# Tuning a minibinder against a cathelicidin-related protein

Target sequence: MRSWLTALVCIGAVAVGKGSPVQRTPTSTDALLAAIYKYNAGSGQLNLFKLMATYCIAIKQMPQGKEYEIGFSLKQTVCTKGMEDVMQDCEYMDNGTILICNSVITIRFNVPVPTKITVNCSPQD

Starting binder sequence: NDMSDLLNKLVKKHGKISIDVRPGKDPNITYLTVRNADGKVIALITVRRDGDETTIIFLKLDLQ

Structure prediction before any mutation:
Amino acid sequence: MRSWLTALVCIGAVAVGKGSPVQRTPTSTDALLAAIYKYNAGSGQLNLFKLMATYCIAIKQMPQGKEYEIGFSLKQTVCTKGMEDVMQDCEYMDNGTILICNSVITIRFNVPVPTKITVNCSPQD
Amino acid sequence: NDMSDLLNKLVKKHGKISIDVRPGKDPNITYLTVRNADGKVIALITVRRDGDETTIIFLKLDLQ
């Protein structure tokens, strides 16, 4: 098995969407933020979810681009949709929902935004 | 690069770190174990080279 995905503990998922434009060489932090933004934008939930922990990161480096697979958790914040610009300052909600997430982010160096972002999250418990 | 960025984040969170490097049975695979000052494993890293592609996997990553 030659797939880098089979070497990971992270659980794979399906979703295709958009991420924020990248103005410099992307890092795993940029990829992770794009995945979180996509989750919040596509979620039917009123409250925004903020990064709680990052468990694993797989990085496949190729001549034409990079592929990230990231396992992480999100926790519900007190902030609601429309407050994305200040999300870094949002407090976690007491007893807020915790999500266990996996995301695959594909970046080609000649394209200013990620060409693929999939995010799959499930409630803890 | 992505490796140095993630290692720097580990240093910021955990302070002084040590890295043990071991070759795999497959010569294209290298394993790294990252420990804090107390010897606790805070990341396991696998580097695999396959032609023009390099895969770097961080497991047991203790980051916020």
């Amino acid at each position: 098995m030659r797939s880098w995905l089979t070497a990971l503990v992270c659980i794979g998922a399906v979703a295709v969407g958009k991420g924020s434009p990248v103005q410099r060489t992307p890092t795993s932090t940029d990829a992770l933020l794009a995945a979180i933004y996509k989750y919040n934008a596509g979620s039917g939930q009123l409250n925004l979810f903020k990064l709680m922990a990052t468990y694993c990161i797989a990085i496949k480096q190729m001549p034409q681009g990079k592929e990230y697979e990231i396992g992480f958790s999100l926790k519900q914040t007190v902030c609601t949709k429309g407050m994305e610009d200040v999300m870094q300052d949002c407090e976690y909600m007491d007893n807020g929902t915790i999500l266990i997430c996996n995301s695959v982010i594909t970046i080609r160096f000649n394209v200013p935004v990620p060409t693929k972002i999939t995010v799959n999250c499930s409630p803890q418990d | 690069n992505d490796m140095s960025d993630l290692l720097n984040k580990l240093v910021k969170k955990h302070g002084k770190i040590s890295i043990d490097v071991r070759p795999g049975k497959d010569p294209n695979i290298t394993y790294l174990t990252v420990r804090n000052a107390d010897g606790k494993v805070i990341a396991l890293i696998t580097v695999r080279r396959d032609g023009d592609e390099t895969t770097i996997i961080f497991l047991k990553l203790d980051l916020q």

The target is cathelicidin-related peptide Oh-Cath-like isoform X1 from Elasmobranchii, or possibly one domain of it. The site centers on a target strand that includes Tyr55 through Met62, with Pro63, Lys66, Tyr68 and the Thr27 to Thr29 segment nearby. The 64-residue binder pairs its strand 4 with that strand through backbone hydrogen bonds, while its helix 1 reaches target Ser28, Thr29, Lys66 and Tyr68.

All structures and binding changes here are computed predictions, not experimental observations. Each design is compared with the parent sequence, meaning the best one so far.

## 1. Phe58→Leu

What does Phe58→Leu do in the binder's strand 4?

Result: The modelled interaction gets much weaker. Phe58 lies against target Ile57 and shares a backbone hydrogen bond with it, whereas the leucine variant has no reliable pose. Leucine offers the same backbone groups, so the broad aromatic ring is probably what is missed. Phe58 stays.

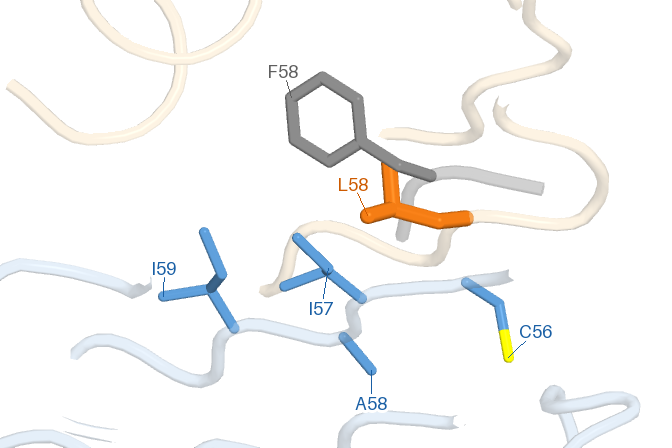
Phe58→Leu is overlaid on the parent pose near target Cys56 to Ile59, with the old side chain gray, the new one orange and target residues blue. Each close-up shows one of several predicted models, with close polar atoms joined by dashes; the description keeps to bonds found in a majority of the models.

## 2. Asp52→Phe

How does the binder respond to the loop mutation Asp52→Phe?

Result: This design is expected to be a far weaker binder and is dropped. Asp52 rests against target Pro63, but with phenylalanine the binder cannot be placed with confidence. A bulky, nonpolar ring may be a poor fit for this loop.

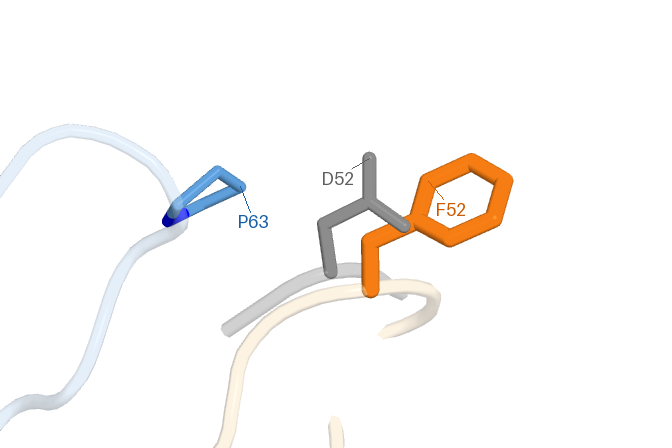
Asp52→Phe is overlaid on the parent pose beside target Pro63.

## 3. Lys60→Asn and Leu63→Pro

What follows from combining Lys60→Asn in binder strand 4 with Leu63→Pro in the loop beyond it?

Result: The predicted effect is large and positive. Binder Lys60 only grazes target Tyr55, and Leu63 only grazes target Ala53 and Thr54. In their place, Asn60 hydrogen-bonds to the backbone of target Thr54 and pairs backbone to backbone with Tyr55, and both Asn60 and Pro63 pack against that tyrosine.

The pose shifts as well. Binder Asp5 gains hydrogen bonds to target Ser28 and Thr29, and binder Ile56 settles against target Ile59. Binder Leu6 and Leu61 leave target Ile57, and Leu61 loses its backbone bond to Tyr55. A short amide and a rigid ring plausibly suit this end of the strand, though neither mutation can be credited alone. Both enter the parent sequence.

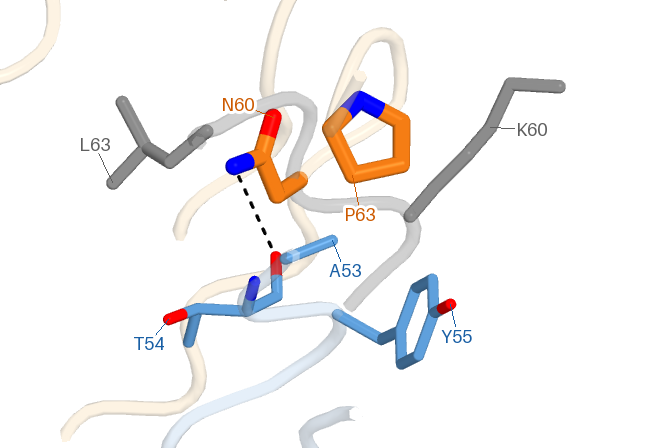
Lys60→Asn and Leu63→Pro are shown with target Ala53, Thr54 and Tyr55.

## 4. Asp2→Glu and Phe58→Pro

How does the binder fare with Asp2→Glu in helix 1 and Phe58→Pro in strand 4?

Result: It underperforms badly in silico, and neither mutation is kept. In the parent sequence, Asp2 forms a salt bridge with target Lys66, hydrogen-bonds to Tyr68 and the Ser28 backbone, and packs against Ile59 and Tyr68. Phe58 pairs with target Ile57. The variant yields no trustworthy pose. Proline lacks a backbone NH and may disrupt strand pairing, while glutamate may be too long, but their effects cannot be separated.

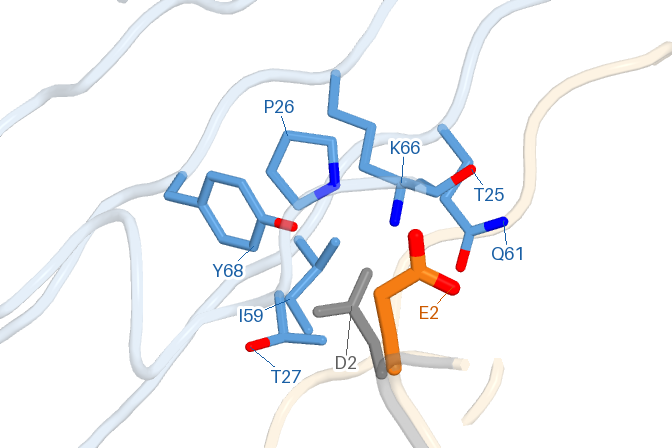
Asp2→Glu is overlaid on the parent pose near target Thr27, Ile59, Lys66 and Tyr68.

## 5. Asp2→Leu

What happens with Asp2→Leu alone in binder helix 1?

Result: The mutation is computed to be highly unfavorable, so Asp2 remains. No dependable pose emerges. Leucine resembles aspartate in shape but cannot form the salt bridge to target Lys66 or the side-chain hydrogen bond to Tyr68, which suggests that polar chemistry matters here.

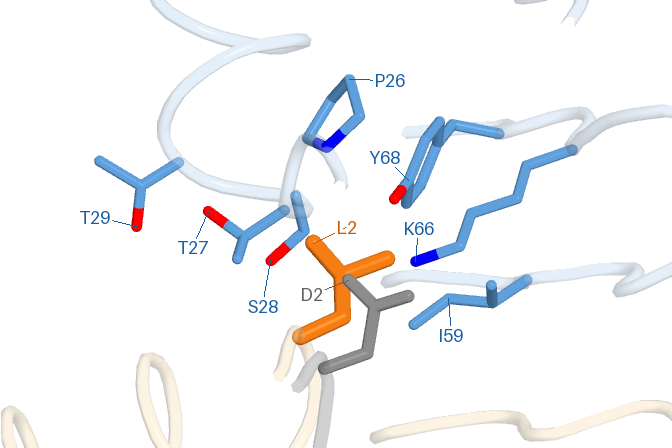
Asp2→Leu is overlaid on the parent pose near target Ser28, Ile59, Lys66 and Tyr68.

## 6. Asn36→Arg

What is the effect of Asn36→Arg in binder strand 2?

Result: The modelled interaction gets stronger, and Arg36 joins the parent sequence. Neither residue keeps a consistent contact with the target, so the contacts do not explain the gain.

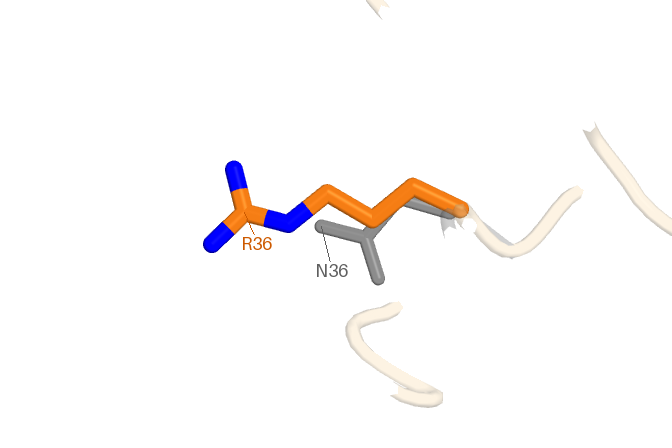
Asn36→Arg is shown with the old binder overlaid on the new pose and no target residue close enough to draw.

## 7. Ile56→Phe and Leu59→Phe

How do Ile56→Phe and Leu59→Phe, both in binder strand 4, affect the design?

Result: The predicted effect is strongly negative, and the pair is discarded. Phe56 keeps the backbone bond that Ile56 makes with target Ile59 and packs against Ile59 and Gln61. Phe59 presses on target Cys56, which Leu59 hardly reaches. However, the pose shifts: binder Asp5 loses its hydrogen bonds to target Ser28 and Thr29, and binder Lys9 loses its packing on Thr29. The added bulk may gain strand contacts at the expense of helix 1.

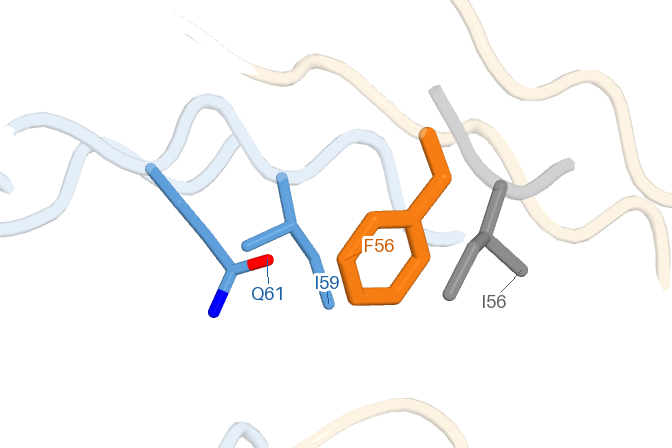
Ile56→Phe is shown with target Ile59 and Gln61.

## 8. Asp5→Val and Leu59→Phe

What if Leu59→Phe is paired with Asp5→Val in binder helix 1?

Result: A much weaker binder is expected, so the parent sequence stands. Val5 still touches target Thr27 but lacks the aspartate's hydrogen bonds to Ser28 and Thr29. Phe59 again meets target Cys56, the pose shifts, and binder Lys9 stops packing against Thr29. Both designs containing Phe59 fare poorly, though neither tests it alone.

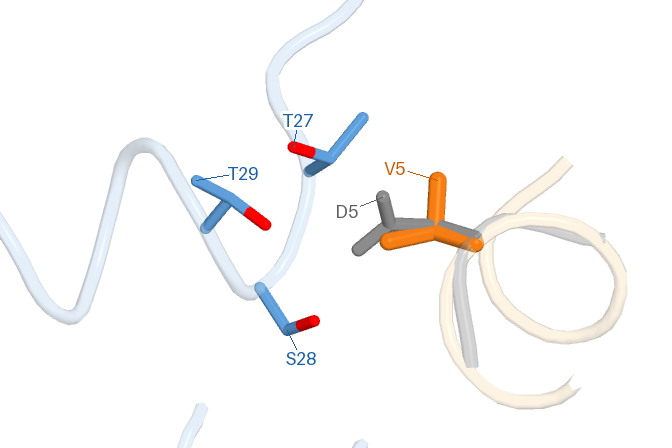
Asp5→Val is shown near target Thr27, Ser28 and Thr29, with the old binder overlaid on the new pose.

## 9. Asp2→Thr

How does Asp2→Thr in binder helix 1 compare with the parent sequence?

Result: The modelled interaction becomes far weaker, and the mutation is set aside. The binder has no convincing placement. Threonine can hydrogen-bond, but it is neutral and branched, and probably cannot replace a carboxylate that engages both target Lys66 and Tyr68.

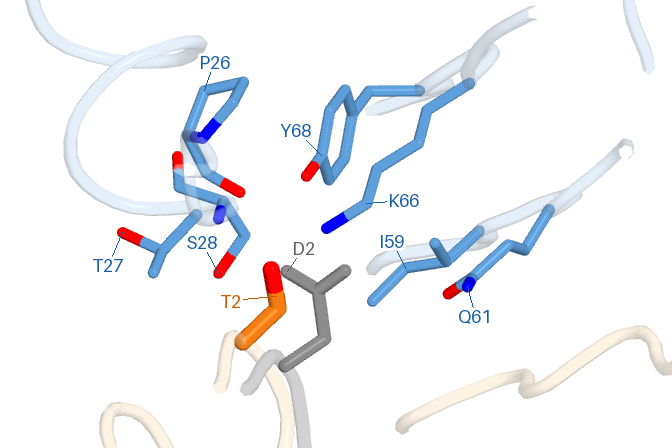
Asp2→Thr is overlaid on the parent pose near target Ser28, Ile59, Lys66 and Tyr68.

## 10. Thr55→Met

What comes of Thr55→Met in binder strand 4?

Result: The design underperforms in silico, and Thr55 is retained. Threonine only brushes target Ile59 and Lys60, while methionine packs against Lys60. That added contact does not explain the decline. One possibility is that the branched threonine better supports the strand's shape.

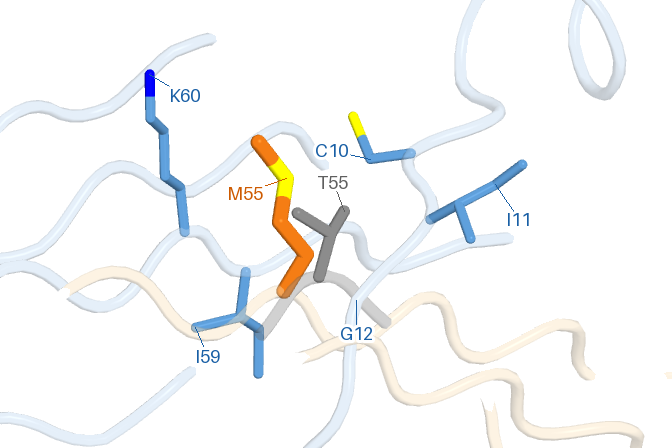
Thr55→Met is shown with target Cys10 to Gly12, Ile59 and Lys60.

## 11. Glu53→Gly

Does Glu53→Gly in binder strand 4 change the prediction?

Result: It is computed to be very unfavorable and is not kept. Glu53 lies against target Lys60 and Met62, whereas glycine makes only glancing contact with Gln61 and Pro63. As the pose shifts, the backbone bond to target Gln61 passes from binder Thr54 to Thr55. Binder Asp5 loses its bond to target Ser28, and Asp52 leaves target Pro63. New packing of binder Leu6 on target Ile57 and binder Thr54 on target Lys60 does not compensate. Flexible glycine may let the strand slip.

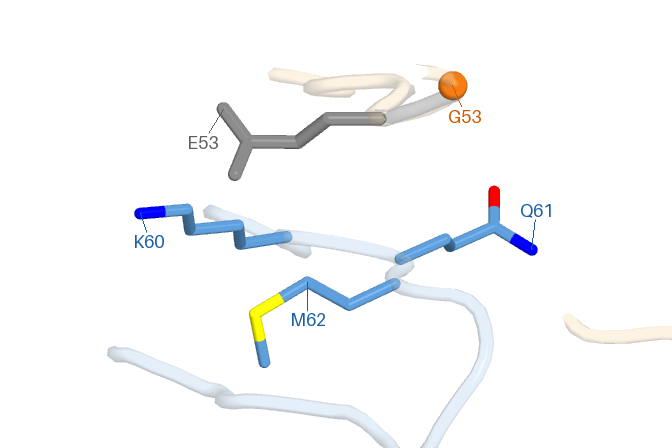
Glu53→Gly is shown with target Lys60, Gln61 and Met62.

## 12. Ile56→Lys

What does Ile56→Lys do in binder strand 4?

Result: The modelled interaction weakens greatly, so Ile56 stays. Its backbone bond to target Ile59 is absent in the variant, where lysine meets target Ala58 in a different pose. A flexible, charged side chain probably suits this hydrophobic stretch poorly.

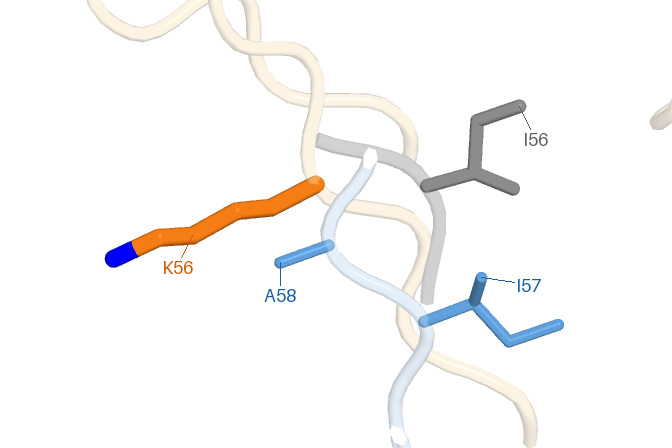
Ile56→Lys is shown near target Ile57 and Ala58, with the old binder overlaid on the new pose.

## 13. Asn1→Ser and Asp5→Asn

How do Asn1→Ser at the binder's N-terminus and Asp5→Asn in helix 1 perform together?

Result: They underperform by a wide margin in silico, and both are dropped. Asn5 only skims target Thr27, without the aspartate's hydrogen bonds to Ser28 and Thr29. Binder residue 1 trades a faint contact with target Thr27 for one with Gly12. In the shifted pose, binder Thr30 meets target Trp4 and binder Lys9 loses its packing on Thr29. The carboxylate at position 5 may matter, but the second mutation leaves that uncertain.

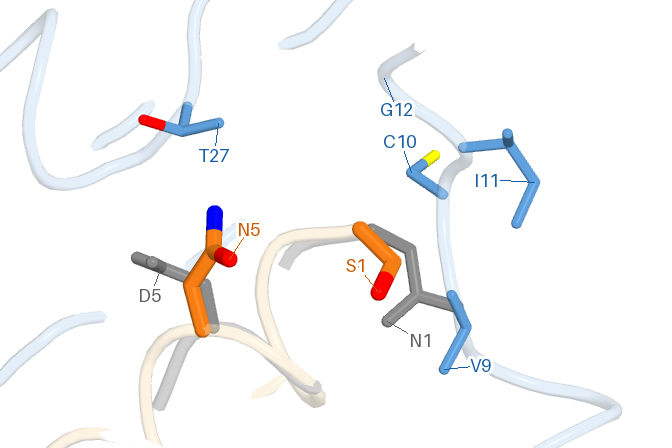
Asn1→Ser and Asp5→Asn are shown near target Val9 to Gly12 and Thr27, with the old binder overlaid on the new pose.

## 14. Lys9→Asn

What happens when binder helix 1 carries Lys9→Asn?

Result: The design is expected to be a stronger binder and becomes the parent sequence. Lys9 both hydrogen-bonds to and packs against target Thr29, while Asn9 keeps just the hydrogen bond. Binder Asp5 gains a bond to the Thr29 backbone, and Asp2 loses its bond to the backbone of target Ser28. The shorter side chain may let the helix sit more comfortably on this polar patch.

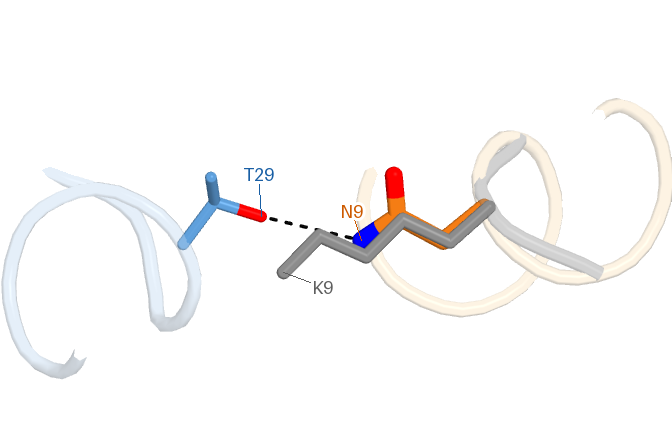
Lys9→Asn is shown beside target Thr29, with the old binder overlaid on the new pose.

## 15. Asp52→Gln

How does the binder fare with the loop mutation Asp52→Gln?

Result: The predicted effect is about neutral, and Asp52 stays. Both side chains rest against target Pro63, which suggests that this contact does not need a negative charge.

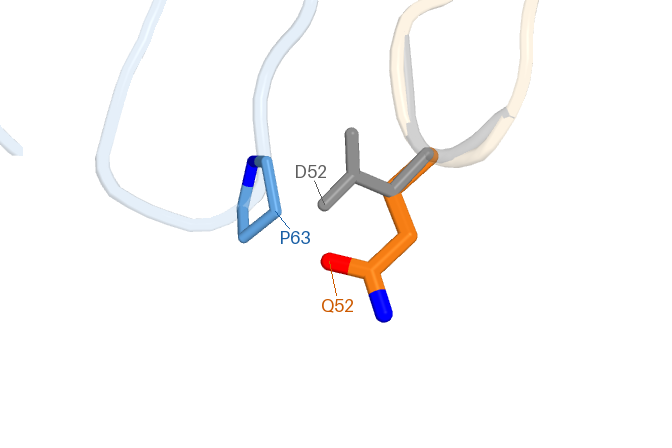
Asp52→Gln is shown beside target Pro63.

## 16. Lys16→Met

What is the effect of Lys16→Met in another binder loop?

Result: The modelled interaction is essentially unchanged, which fits a position where neither residue makes lasting contact with the target. The parent sequence keeps Lys16.

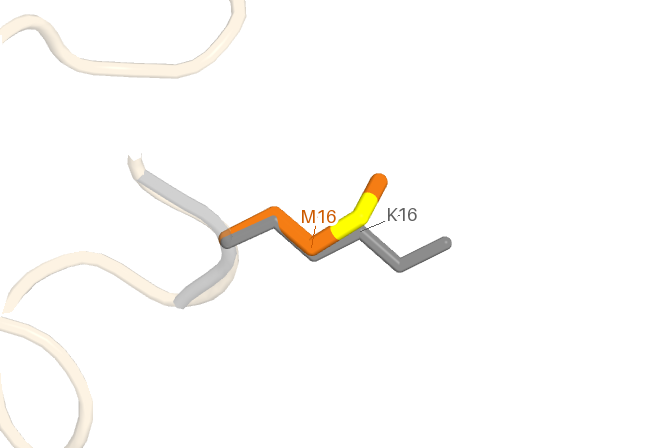
Lys16→Met is shown with the old binder overlaid on the new pose and no target residue close enough to draw.

## 17. Val21→Thr

What follows from Val21→Thr in binder strand 1?

Result: The design performs about level with the parent sequence in silico and is not carried forward. The two side chains are similar in shape, and neither steadily engages the target.

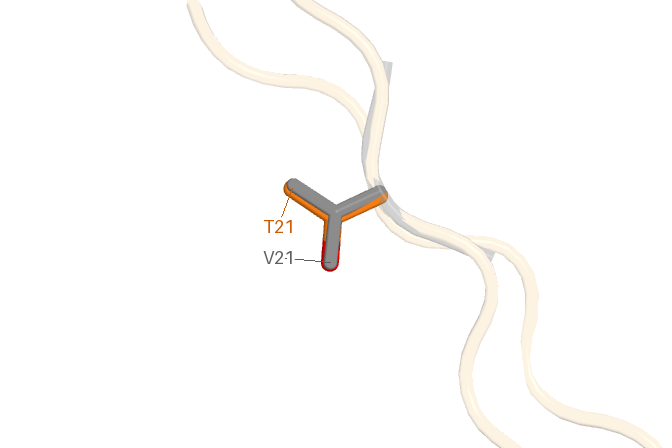
Val21→Thr is shown with no target residue close enough to draw.

## The best design and what the target wants

The best design combines Lys9→Asn, Asn36→Arg, Lys60→Asn and Leu63→Pro. It is expected to be a far stronger binder than the starting sequence, and its interface is predicted with confidence.

Final binder sequence: NDMSDLLNNLVKKHGKISIDVRPGKDPNITYLTVRRADGKVIALITVRRDGDETTIIFLNLDPQ

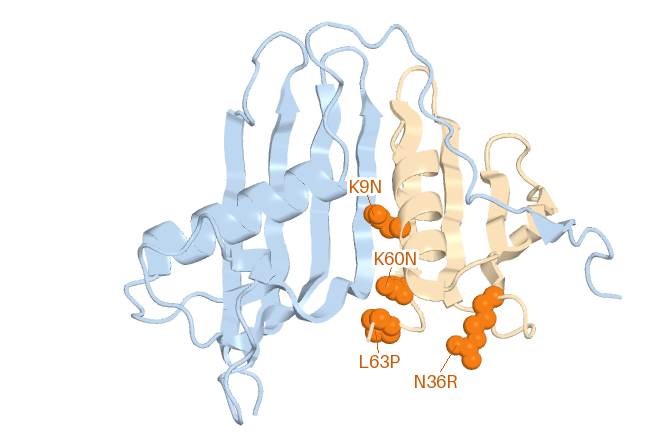
The whole final complex is shown with the target pale blue, the binder pale orange and the side chains that differ from the start as orange spheres.

The predictions favor a well-aligned strand pairing, in which binder Thr54, Ile56, Phe58 and Asn60 form backbone bonds with target Gln61, Ile59, Ile57 and Tyr55, respectively. Along the binder strand they favor a branched hydrophobic side chain at 56, an aromatic ring at 58 and threonine over methionine at 55, with binder Ile57 covering target Ala58. At one end, Asn60 and Pro63 are favored as a pair against target Tyr55. At the other, binder Glu53 meets target Met62, and a polar aspartate or glutamine at 52 meets target Pro63.

On binder helix 1, the predictions favor short polar side chains: Asp2 for target Lys66 and Tyr68, Asp5 for Ser28 and Thr29, and Asn9 for Thr29. The case for Asp5 rests on its contacts and on paired mutations. Arg36 is also favored, for reasons the contacts do not reveal.

In the binder, the predictions argue against leucine or threonine at 2, phenylalanine at 52, glycine at 53, lysine at 56 and leucine at 58. Proline at 58 and extra phenylalanines in strand 4 also deserve caution, although they are tested only in combinations. Added local packing is not enough for a predicted gain, so each mutation is best judged by whether the strand and the helix both stay engaged.